# Mutating a nanobody against a mannose-6-phosphate isomerase domain protein

The site posed a problem of mixed chemistry: hydrophobic side chains on its strands lay among acidic groups and polar loops, so a binder had to cover greasy surface without stranding nearby charges. The target was a mannose-6-phosphate isomerase type II C-terminal domain-containing protein from Actinomycetota, and the binder was a 118-residue nanobody. Every structure and outcome described here reflects a computational prediction, with no laboratory measurement behind it.

Target sequence: MQIQKPWGSVKEYALNQTATVRIVYLEPNKETSLHSHNLRDDMWIILDKDVRVQIGDEVKKTKPGDEFVIPSETLHRILSGKTPARVLEIAFGYASEEDIHRLADDYGRTD

Starting nanobody: QVQLQESGGGLVQAGGSLRLSCAASAATSSFFYTGWYRQAPGKERAAAAAAFSSGTTYAADSVKGRFTISRDNAKNTVYLQMNSLKPEDTAVYYCAASLTVNPGYKYWGQGTQVTVSS

The two are predicted to dock like this:
């Protein structure tokens, strides 16, 4: 929701609703697992440069301020480049480790 | 309780366009999330396009630039505009929506068939 003000505007991502909000911090040259969730939809807001995302099939470059929807049942991961990176994550629905369905994992967590 | 009913599917030649409609029994202004999922023969259901009420949208890589999600709150209807259709777009298309009071729970339509001939 975008609300106009005399000095600019306010963009509302979640108004009076339950959400899990966190910063994903990646060290340089790292990636999260490629996985999906069934019980939530996520939003990412890219805070730093040199971040790539995969949402679905392809890895794409981003810039600070870019926003993404990750619908439930959609594979996704975040990849950092040469500098550390922050991504703001807003999860709508039930956030649980039991709902993580990993397709690939650089850290040896199979199934 | 929200009921969703899709329409506008059918047979279309490759390169053609279709607009799917999803009529809702509740005010679409109350929808936090709207989405279109599709299931092709022999494949798992996957999101094709989606939007949050913030205005941020999603389109799968295979449909990016060709499919556009929108809504008309005066008609309580969600749309999927599908352009430059390809045979691989052949699937059953399902409308989904979530309300702010339960943002993780989705209501689903029964689906509409889209068939793209070469």
């Amino acid at each position: 929701m975008q609300i106009q003000k005399p000095w600019g505007s306010v963009k509302e991502y979640a108004l009076n609703q339950t959400a899990t909000v966190r910063i994903v911090y990646l060290e340089p040259n790292k990636e999260t697992s490629l996985h999906s969730h069934n019980l939530r939809d996520d939003m990412w807001i890219i805070l730093d440069k040199d971040v790539r995302v995969q949402i679905g099939d392809e890895v794409k470059k981003t810039k600070p301020g870019d926003e993404f929807v990750i619908p439930s049942e959609t594979l996704h991961r975040i990849l950092s480049g040469k500098t550390p990176a922050r991504v703001l994550e807003i999860a709508f629905g039930y956030a649980s480790e039991e709902d993580i369905h990993r397709l690939a994992d650089d850290y040896g967590r199979t199934d | 309780q929200v009921q969703l009913q899709e329409s506008g599917g059918g047979l279309v030649q490759a390169g053609g366009s279709l607009r799917l409609s999803c009529a809702a029994s509740a005010a679409t202004s109350s929808f936090f999330y709207t989405g279109w999922y599709r299931q092709a023969p022999g494949k798992e259901r996957a999101a094709a396009a989606a939007a949050f009420s913030s205005g941020t949208t999603y389109a799968a890589d295979s449909v990016k630039g060709r499919f556009t999600i929108s809504r008309d709150n005066a008609k309580n209807t969600v749309y999927l505009q599908m352009n430059s259709l390809k045979p691989e777009d052949t699937a059953v298309y399902y409308c989904a929506a979530s309300l702010t009071v339960n943002p993780g729970y989705k209501y689903w339509g029964q689906g509409t068939q889209v068939t793209v001939s070469s």

Numbering ran sequentially along each chain, without an antibody scheme. At each step a script mutated the incumbent, the best design so far, and the variant was compared with it.

## 1. F32L

F32L, in CDR1, was predicted to leave binding essentially unchanged. The binder's Phe32 had rested against target Gln17 and Phe92, whereas leucine reached only Phe92. The ring and its Gln17 contact therefore seemed dispensable. The starting design remained the incumbent.

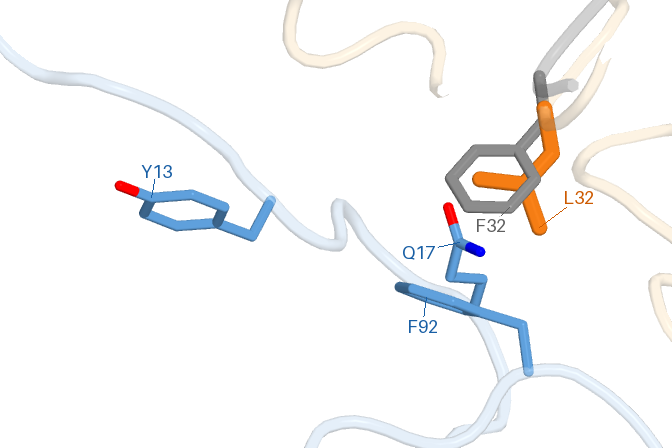
F32L beside target Tyr13, Gln17 and Phe92, with the old side chain gray, the new one orange and target residues blue. Here and below, any dashes link polar atoms that lie close in one sampled model; the description keeps to bonds found in a majority of the models.

## 2. Y33S

Y33S, also in CDR1, was predicted to diminish binding and was dropped. Tyrosine had lain against target Asp41; serine hydrogen-bonded to it instead, and binder Ala50 gained contact with target Pro71. These gains apparently did not make up for the surface a ring could cover.

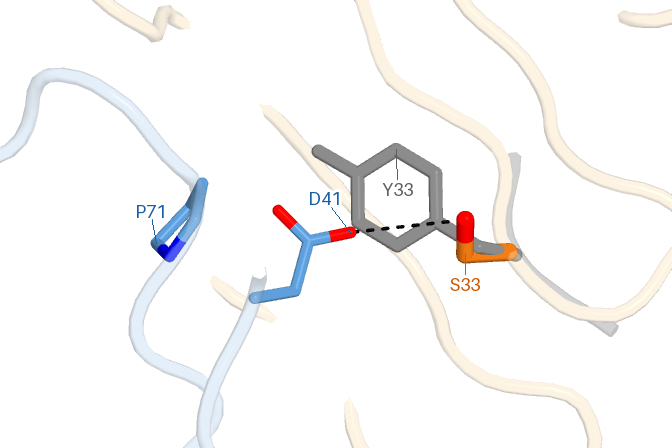
Y33S with target Asp41 and Pro71.

## 3. Y33F and Y58R

Together, Y33F and Y58R were predicted to diminish binding sharply, and the incumbent stayed. No reliable pose emerged. Binder Tyr33 had met target Asp41, while Tyr58 in CDR2 had covered target Ile55, Val69, Pro71 and Thr74. A charged arginine plausibly suited that largely nonpolar patch poorly, although this step could not separate the mutations.

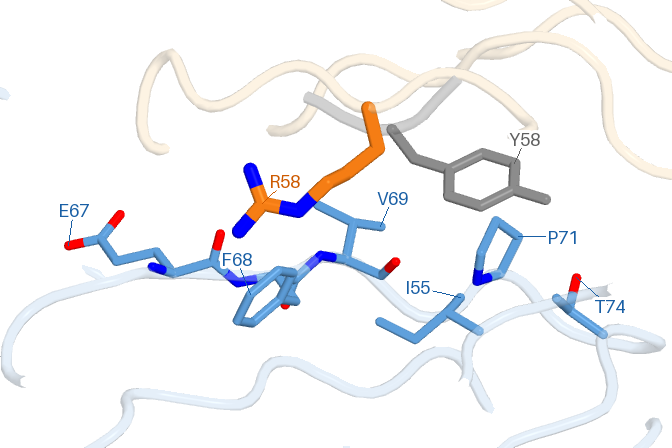
Y58R laid onto the earlier design's pose, near target Ile55, Val69, Pro71 and Thr74.

## 4. F52G and S54V

A large predicted loss of binding ruled out the CDR2 pair F52G and S54V, whose placement on the target was uncertain. Binder Phe52 had spanned target Asp41, Asp42, Met43, Val69 and Phe92, and Ser54 had touched target Tyr13. Glycine probably left a hollow in the middle of the interface, but valine's share was unknown.

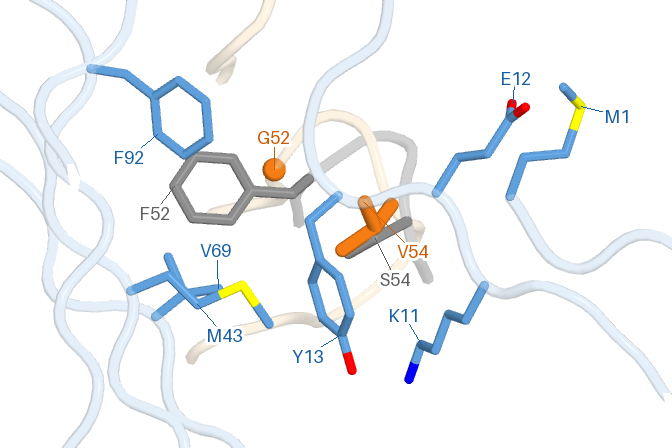
F52G and S54V with target Tyr13, Met43, Val69 and Phe92.

## 5. F32I and K106L

F32I combined with the CDR3 mutation K106L was predicted to diminish binding greatly and was discarded. The complex could not be modelled with confidence. Isoleucine replaced the ring beside target Gln17 and Phe92, while leucine could supply neither binder Lys106's salt bridge to target Asp41 nor its hydrogen bond to target Ser72. Since position 32 had tolerated leucine, the missing lysine was the likelier cause.

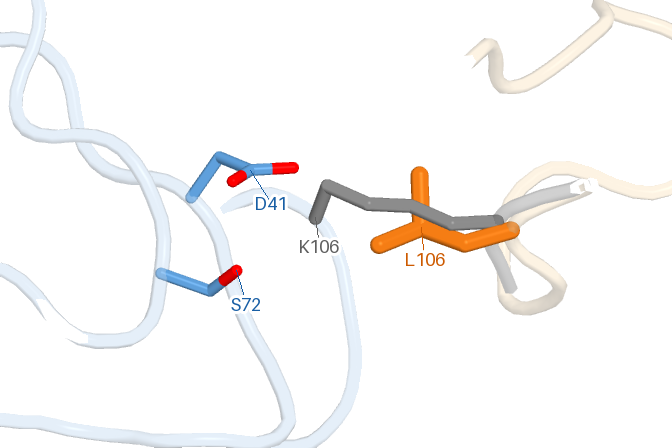
K106L laid onto the earlier design's pose, beside target Asp41 and Ser72.

## 6. K106S

On its own, K106S was predicted to diminish binding severely, so the lysine was retained. No dependable pose was found. Serine is polar but short and uncharged, an unlikely substitute for an amine reaching target Asp41 and Ser72. With the previous step, this suggested a need for positive charge on a long side chain.

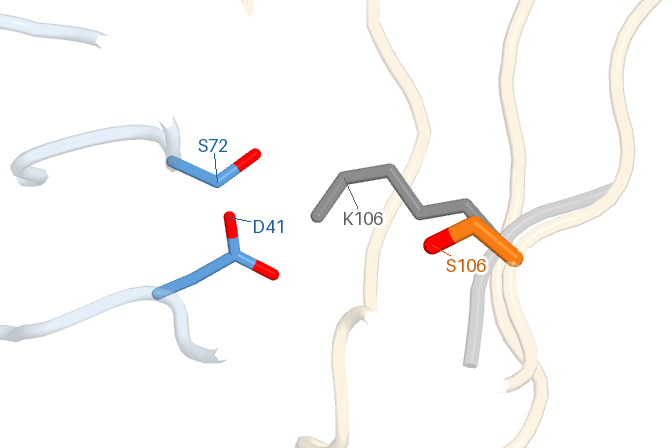
K106S laid onto the earlier design's pose, beside target Asp41 and Ser72.

## 7. F32M and T100I

Predicted binding fell steeply with F32M and T100I, and neither was kept. Binder Met32 held target Phe92 but lost Gln17, as leucine had without penalty. In CDR3, Ile100 lay against target Gln17, just as threonine had. The contacts did not explain so large a decline.

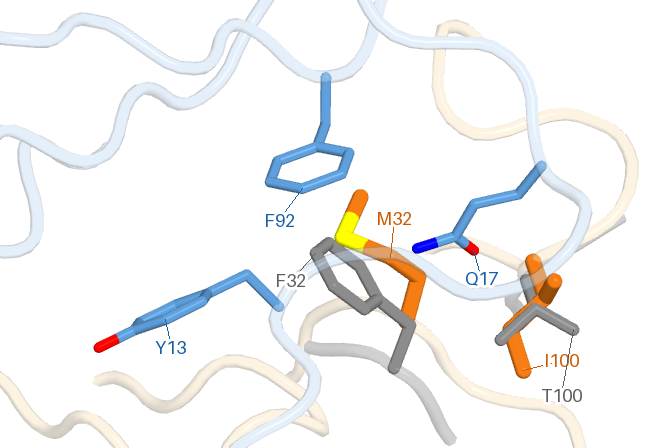
F32M and T100I with target Tyr13, Gln17 and Phe92.

## 8. F52Q and T100H

F52Q and T100H were jointly predicted to diminish binding, leaving the incumbent in place. The nanobody adopted a different pose. Its Gln52 left the patch around target Met43 and Phe92, hydrogen-bonding to the backbone of target Glu67 and Val69 and touching Phe68. Its His100 exchanged target Gln17 for Tyr13 and backbone hydrogen bonds with Met1 and Glu12. The new polar contacts apparently could not compensate for the original packing.

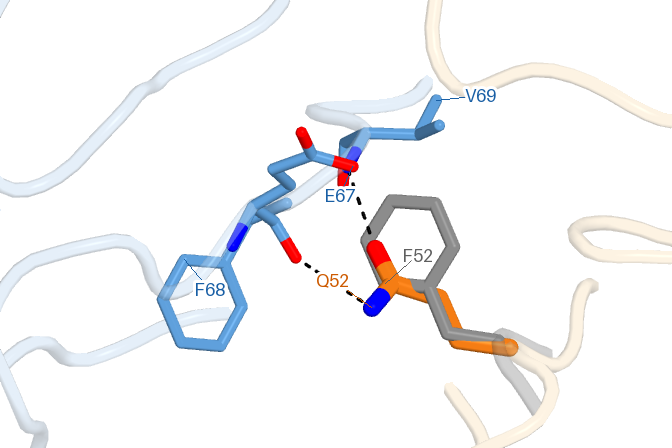
F52Q with target Glu67, Phe68 and Val69, the old binder laid onto the new pose.

## 9. T56W

T56W, in CDR2, was predicted to diminish binding drastically and was rejected. Its pose remained unresolved. Binder Thr56 had nestled among target Met43, Glu67, Phe68 and Val69 while hydrogen-bonding to Glu67. Tryptophan removed the hydroxyl and was probably too bulky for that space.

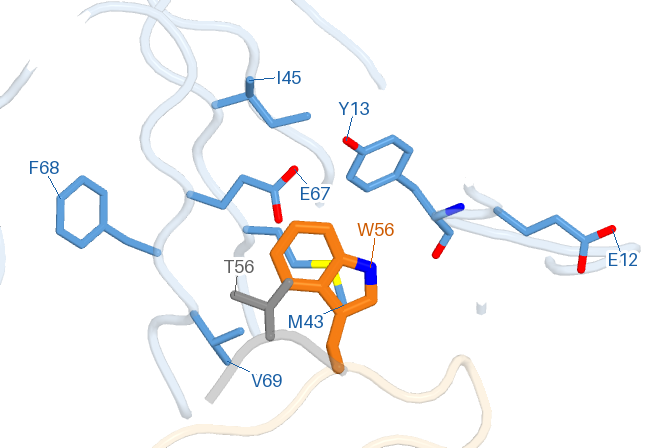
T56W with target Met43, Glu67, Phe68 and Val69.

## 10. P103G

The CDR3 mutation P103G made little difference to predicted binding and was not adopted. Proline had leaned on target Phe92; glycine only grazed target Thr18 and Gly93, while binder Tyr33 gained a hydrogen bond to target Asp41. Either the proline contact mattered little or the new bond offset its loss.

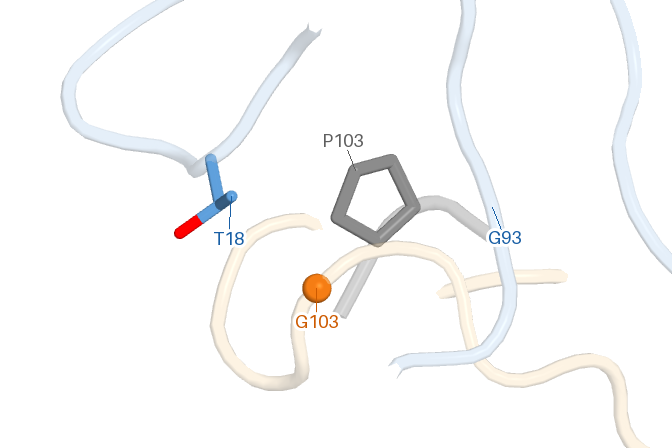
P103G with target Thr18 and Gly93, the old binder laid onto the new pose.

## 11. F52Y and Y58F

Though chemically conservative, F52Y with Y58F was predicted to diminish binding greatly, and the incumbent stood. No trustworthy pose was obtained. The pair added a hydroxyl to the binder ring beside target Met43, Val69 and Phe92, and removed one from the ring over target Ile55, Pro71 and Thr74. Crowding at position 52 was one possible cause, but neither mutation was tested alone.

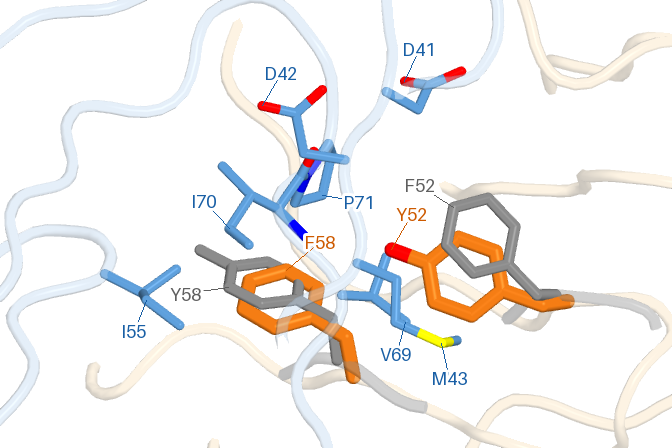
F52Y and Y58F laid onto the earlier design's pose, near target Asp41, Met43, Ile55, Val69 and Pro71.

## 12. Y33F

Y33F alone was predicted to boost binding, and this variant became the incumbent. The binder's ring kept its contact with target Asp41 and now also met target Pro71. Shedding the hydroxyl may have let it settle against the nonpolar proline. In hindsight, this pointed to Y58R as the likely liability in step 3.

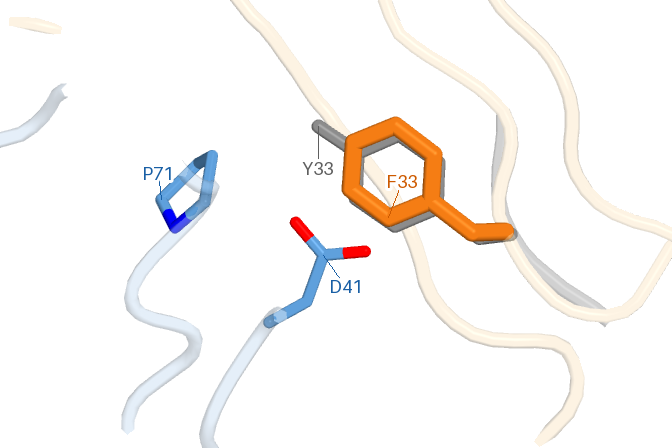
Y33F with target Asp41 and Pro71.

## 13. F32L and S98T

F32L paired with S98T was predicted to boost binding further, and both were carried forward. Binder Leu32 again kept target Phe92 and gave up Gln17. In CDR3, Ser98 had made no steady contact, whereas Thr98 just brushed target Asp41. The earlier neutrality of F32L hinted at a role for threonine, but Phe33 was now present too, and so faint a contact explained little.

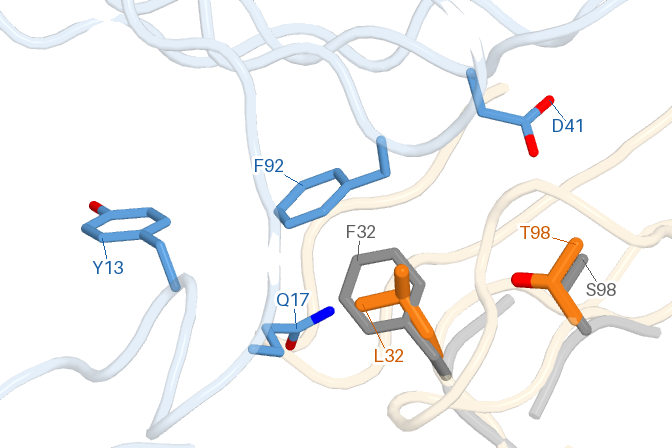
F32L and S98T with target Tyr13, Gln17, Asp41 and Phe92.

## 14. F33L and T100Y

The combination of F33L and T100Y was predicted to diminish binding and was set aside. Binder Leu33 retained target Asp41 but lost Pro71. Binder Tyr100 lay against target Gln17 without the backbone hydrogen bond that Thr100 had made, and Lys106 lost its bond to target Ser72. New packing by binder Tyr37 on target Ser72, and by binder Ala50 on target Pro71, seemed insufficient compensation.

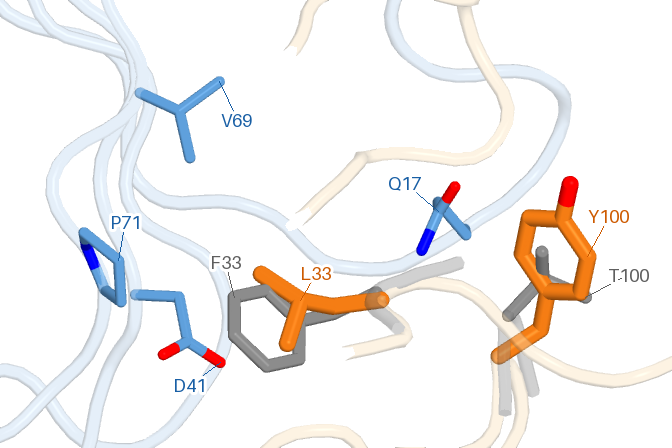
F33L and T100Y with target Gln17, Asp41, Val69 and Pro71.

## 15. L32K and F52M

L32K and F52M were together predicted to boost binding, yielding a new incumbent. Binder Lys32 preserved the contact with target Phe92 and added hydrogen bonds to target Gln17 and the Tyr13 backbone. Its hydrocarbon stem and polar tip seemed suited to this boundary between nonpolar and polar surface. Binder Met52 lost target Asp42 but still covered Asp41, Met43, Val69 and Phe92, showing that a ring was not required. Neither mutation could be credited alone.

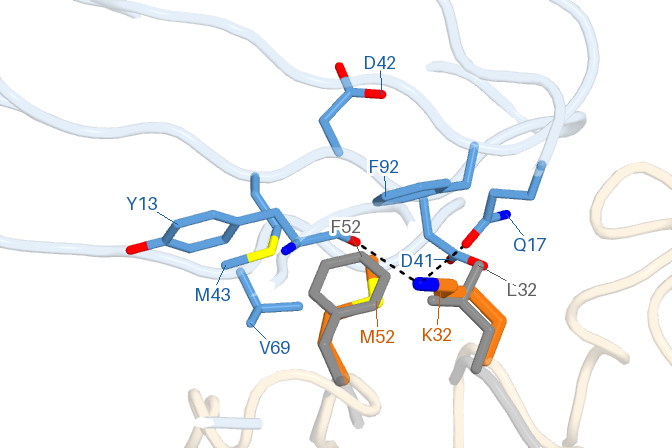
L32K and F52M with target Tyr13, Gln17, Asp41, Met43, Val69 and Phe92.

## 16. M52R and T57M

A steep drop in predicted binding eliminated the CDR2 pair M52R and T57M, which gave no credible pose. Binder Thr57 had only skimmed target Val69, whereas Met52 had been central. Despite nearby target Asp41, arginine may have been ill suited to lying among target Met43, Val69 and Phe92, though T57M could also have contributed.

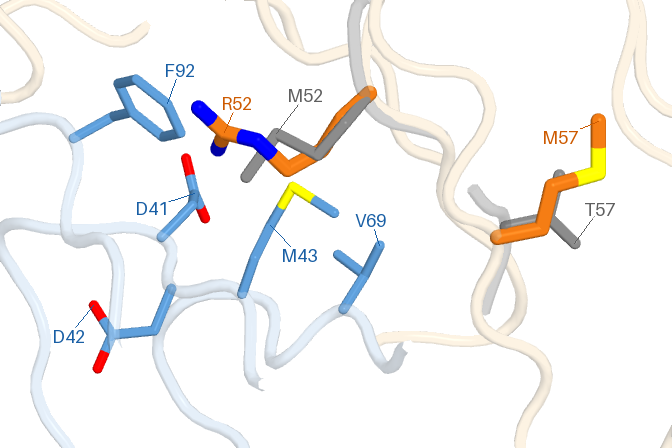
M52R and T57M laid onto the earlier design's pose, near target Asp41, Met43, Val69 and Phe92.

## 17. F33K and T56V

F33K with T56V was predicted to diminish binding heavily and was not retained. The variant could not be placed reliably. Lysine offered a charge near target Asp41 but removed the ring against target Pro71. Valine resembled threonine in shape yet could not hydrogen-bond to target Glu67. Either loss might have been responsible.

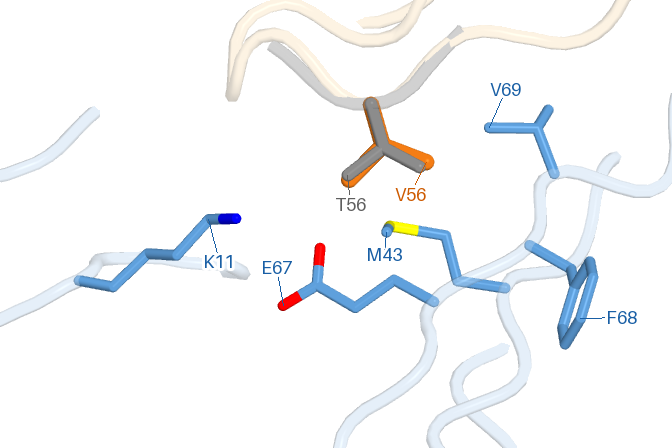
T56V laid onto the earlier design's pose, near target Met43, Glu67, Phe68 and Val69.

## 18. K32F and F33L

For K32F with F33L, the prediction was greatly diminished binding, and the incumbent was kept. Binder Phe32 touched only target Gln17, losing lysine's hydrogen bonds and the Phe92 contact, while Leu33 again missed target Pro71. Binder Met52 also slipped from target Asp41 and Met43, and Thr100 lost its backbone bond to target Gln17. The CDR1 mutations thus appeared to unsettle the other loops.

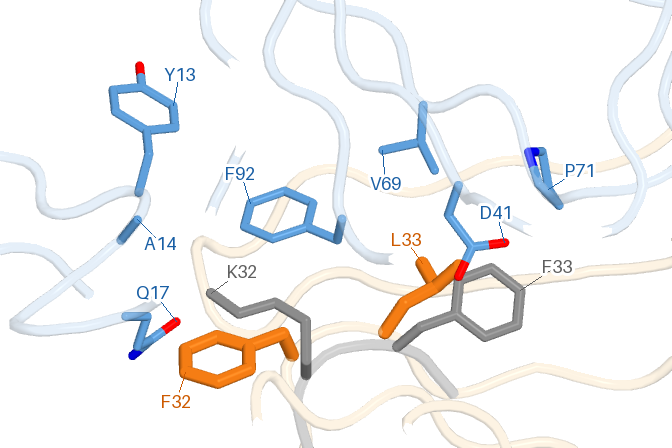
K32F and F33L with target Tyr13, Gln17, Asp41, Pro71 and Phe92.

## What the predictions favored at this site

The best design came from step 15 and carried F32K, Y33F, F52M and S98T. It was predicted to bind far better than the starting nanobody, with a confidently modelled interface.

Final nanobody: QVQLQESGGGLVQAGGSLRLSCAASAATSSFKFTGWYRQAPGKERAAAAAAMSSGTTYAADSVKGRFTISRDNAKNTVYLQMNSLKPEDTAVYYCAATLTVNPGYKYWGQGTQVTVSS

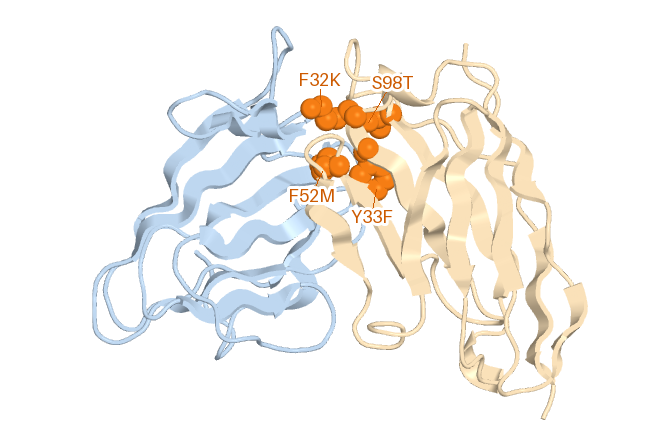
The final complex, with the target pale blue, the binder pale orange and side chains differing from the start as orange spheres.

The predictions favored a nonpolar center with well-placed polar groups around it. Binder position 52 suited methionine or phenylalanine against target Met43, Val69 and Phe92. Position 33 did best with phenylalanine between target Asp41 and Pro71, and Tyr58 covered target Ile55, Val69 and Pro71. Around these, the favored binder residues were Lys106 for target Asp41 and Ser72, a small hydroxyl-bearing Thr56 for target Glu67, and Lys32 and Thr100 beside target Gln17. Thr98 accompanied a gain for unclear reasons, and Pro103 seemed replaceable. Framework contacts, including binder Tyr37 with target Ser72 and binder Arg45 with target Glu73, persisted but were never tested.

The clearest things to avoid, according to single mutations, were removing the charge at binder position 106, adding bulk at 56 and shrinking 33 to serine. Paired mutations argued more tentatively against arginine at 58, against glycine or polar and charged side chains at 52, and against larger replacements for Thr100.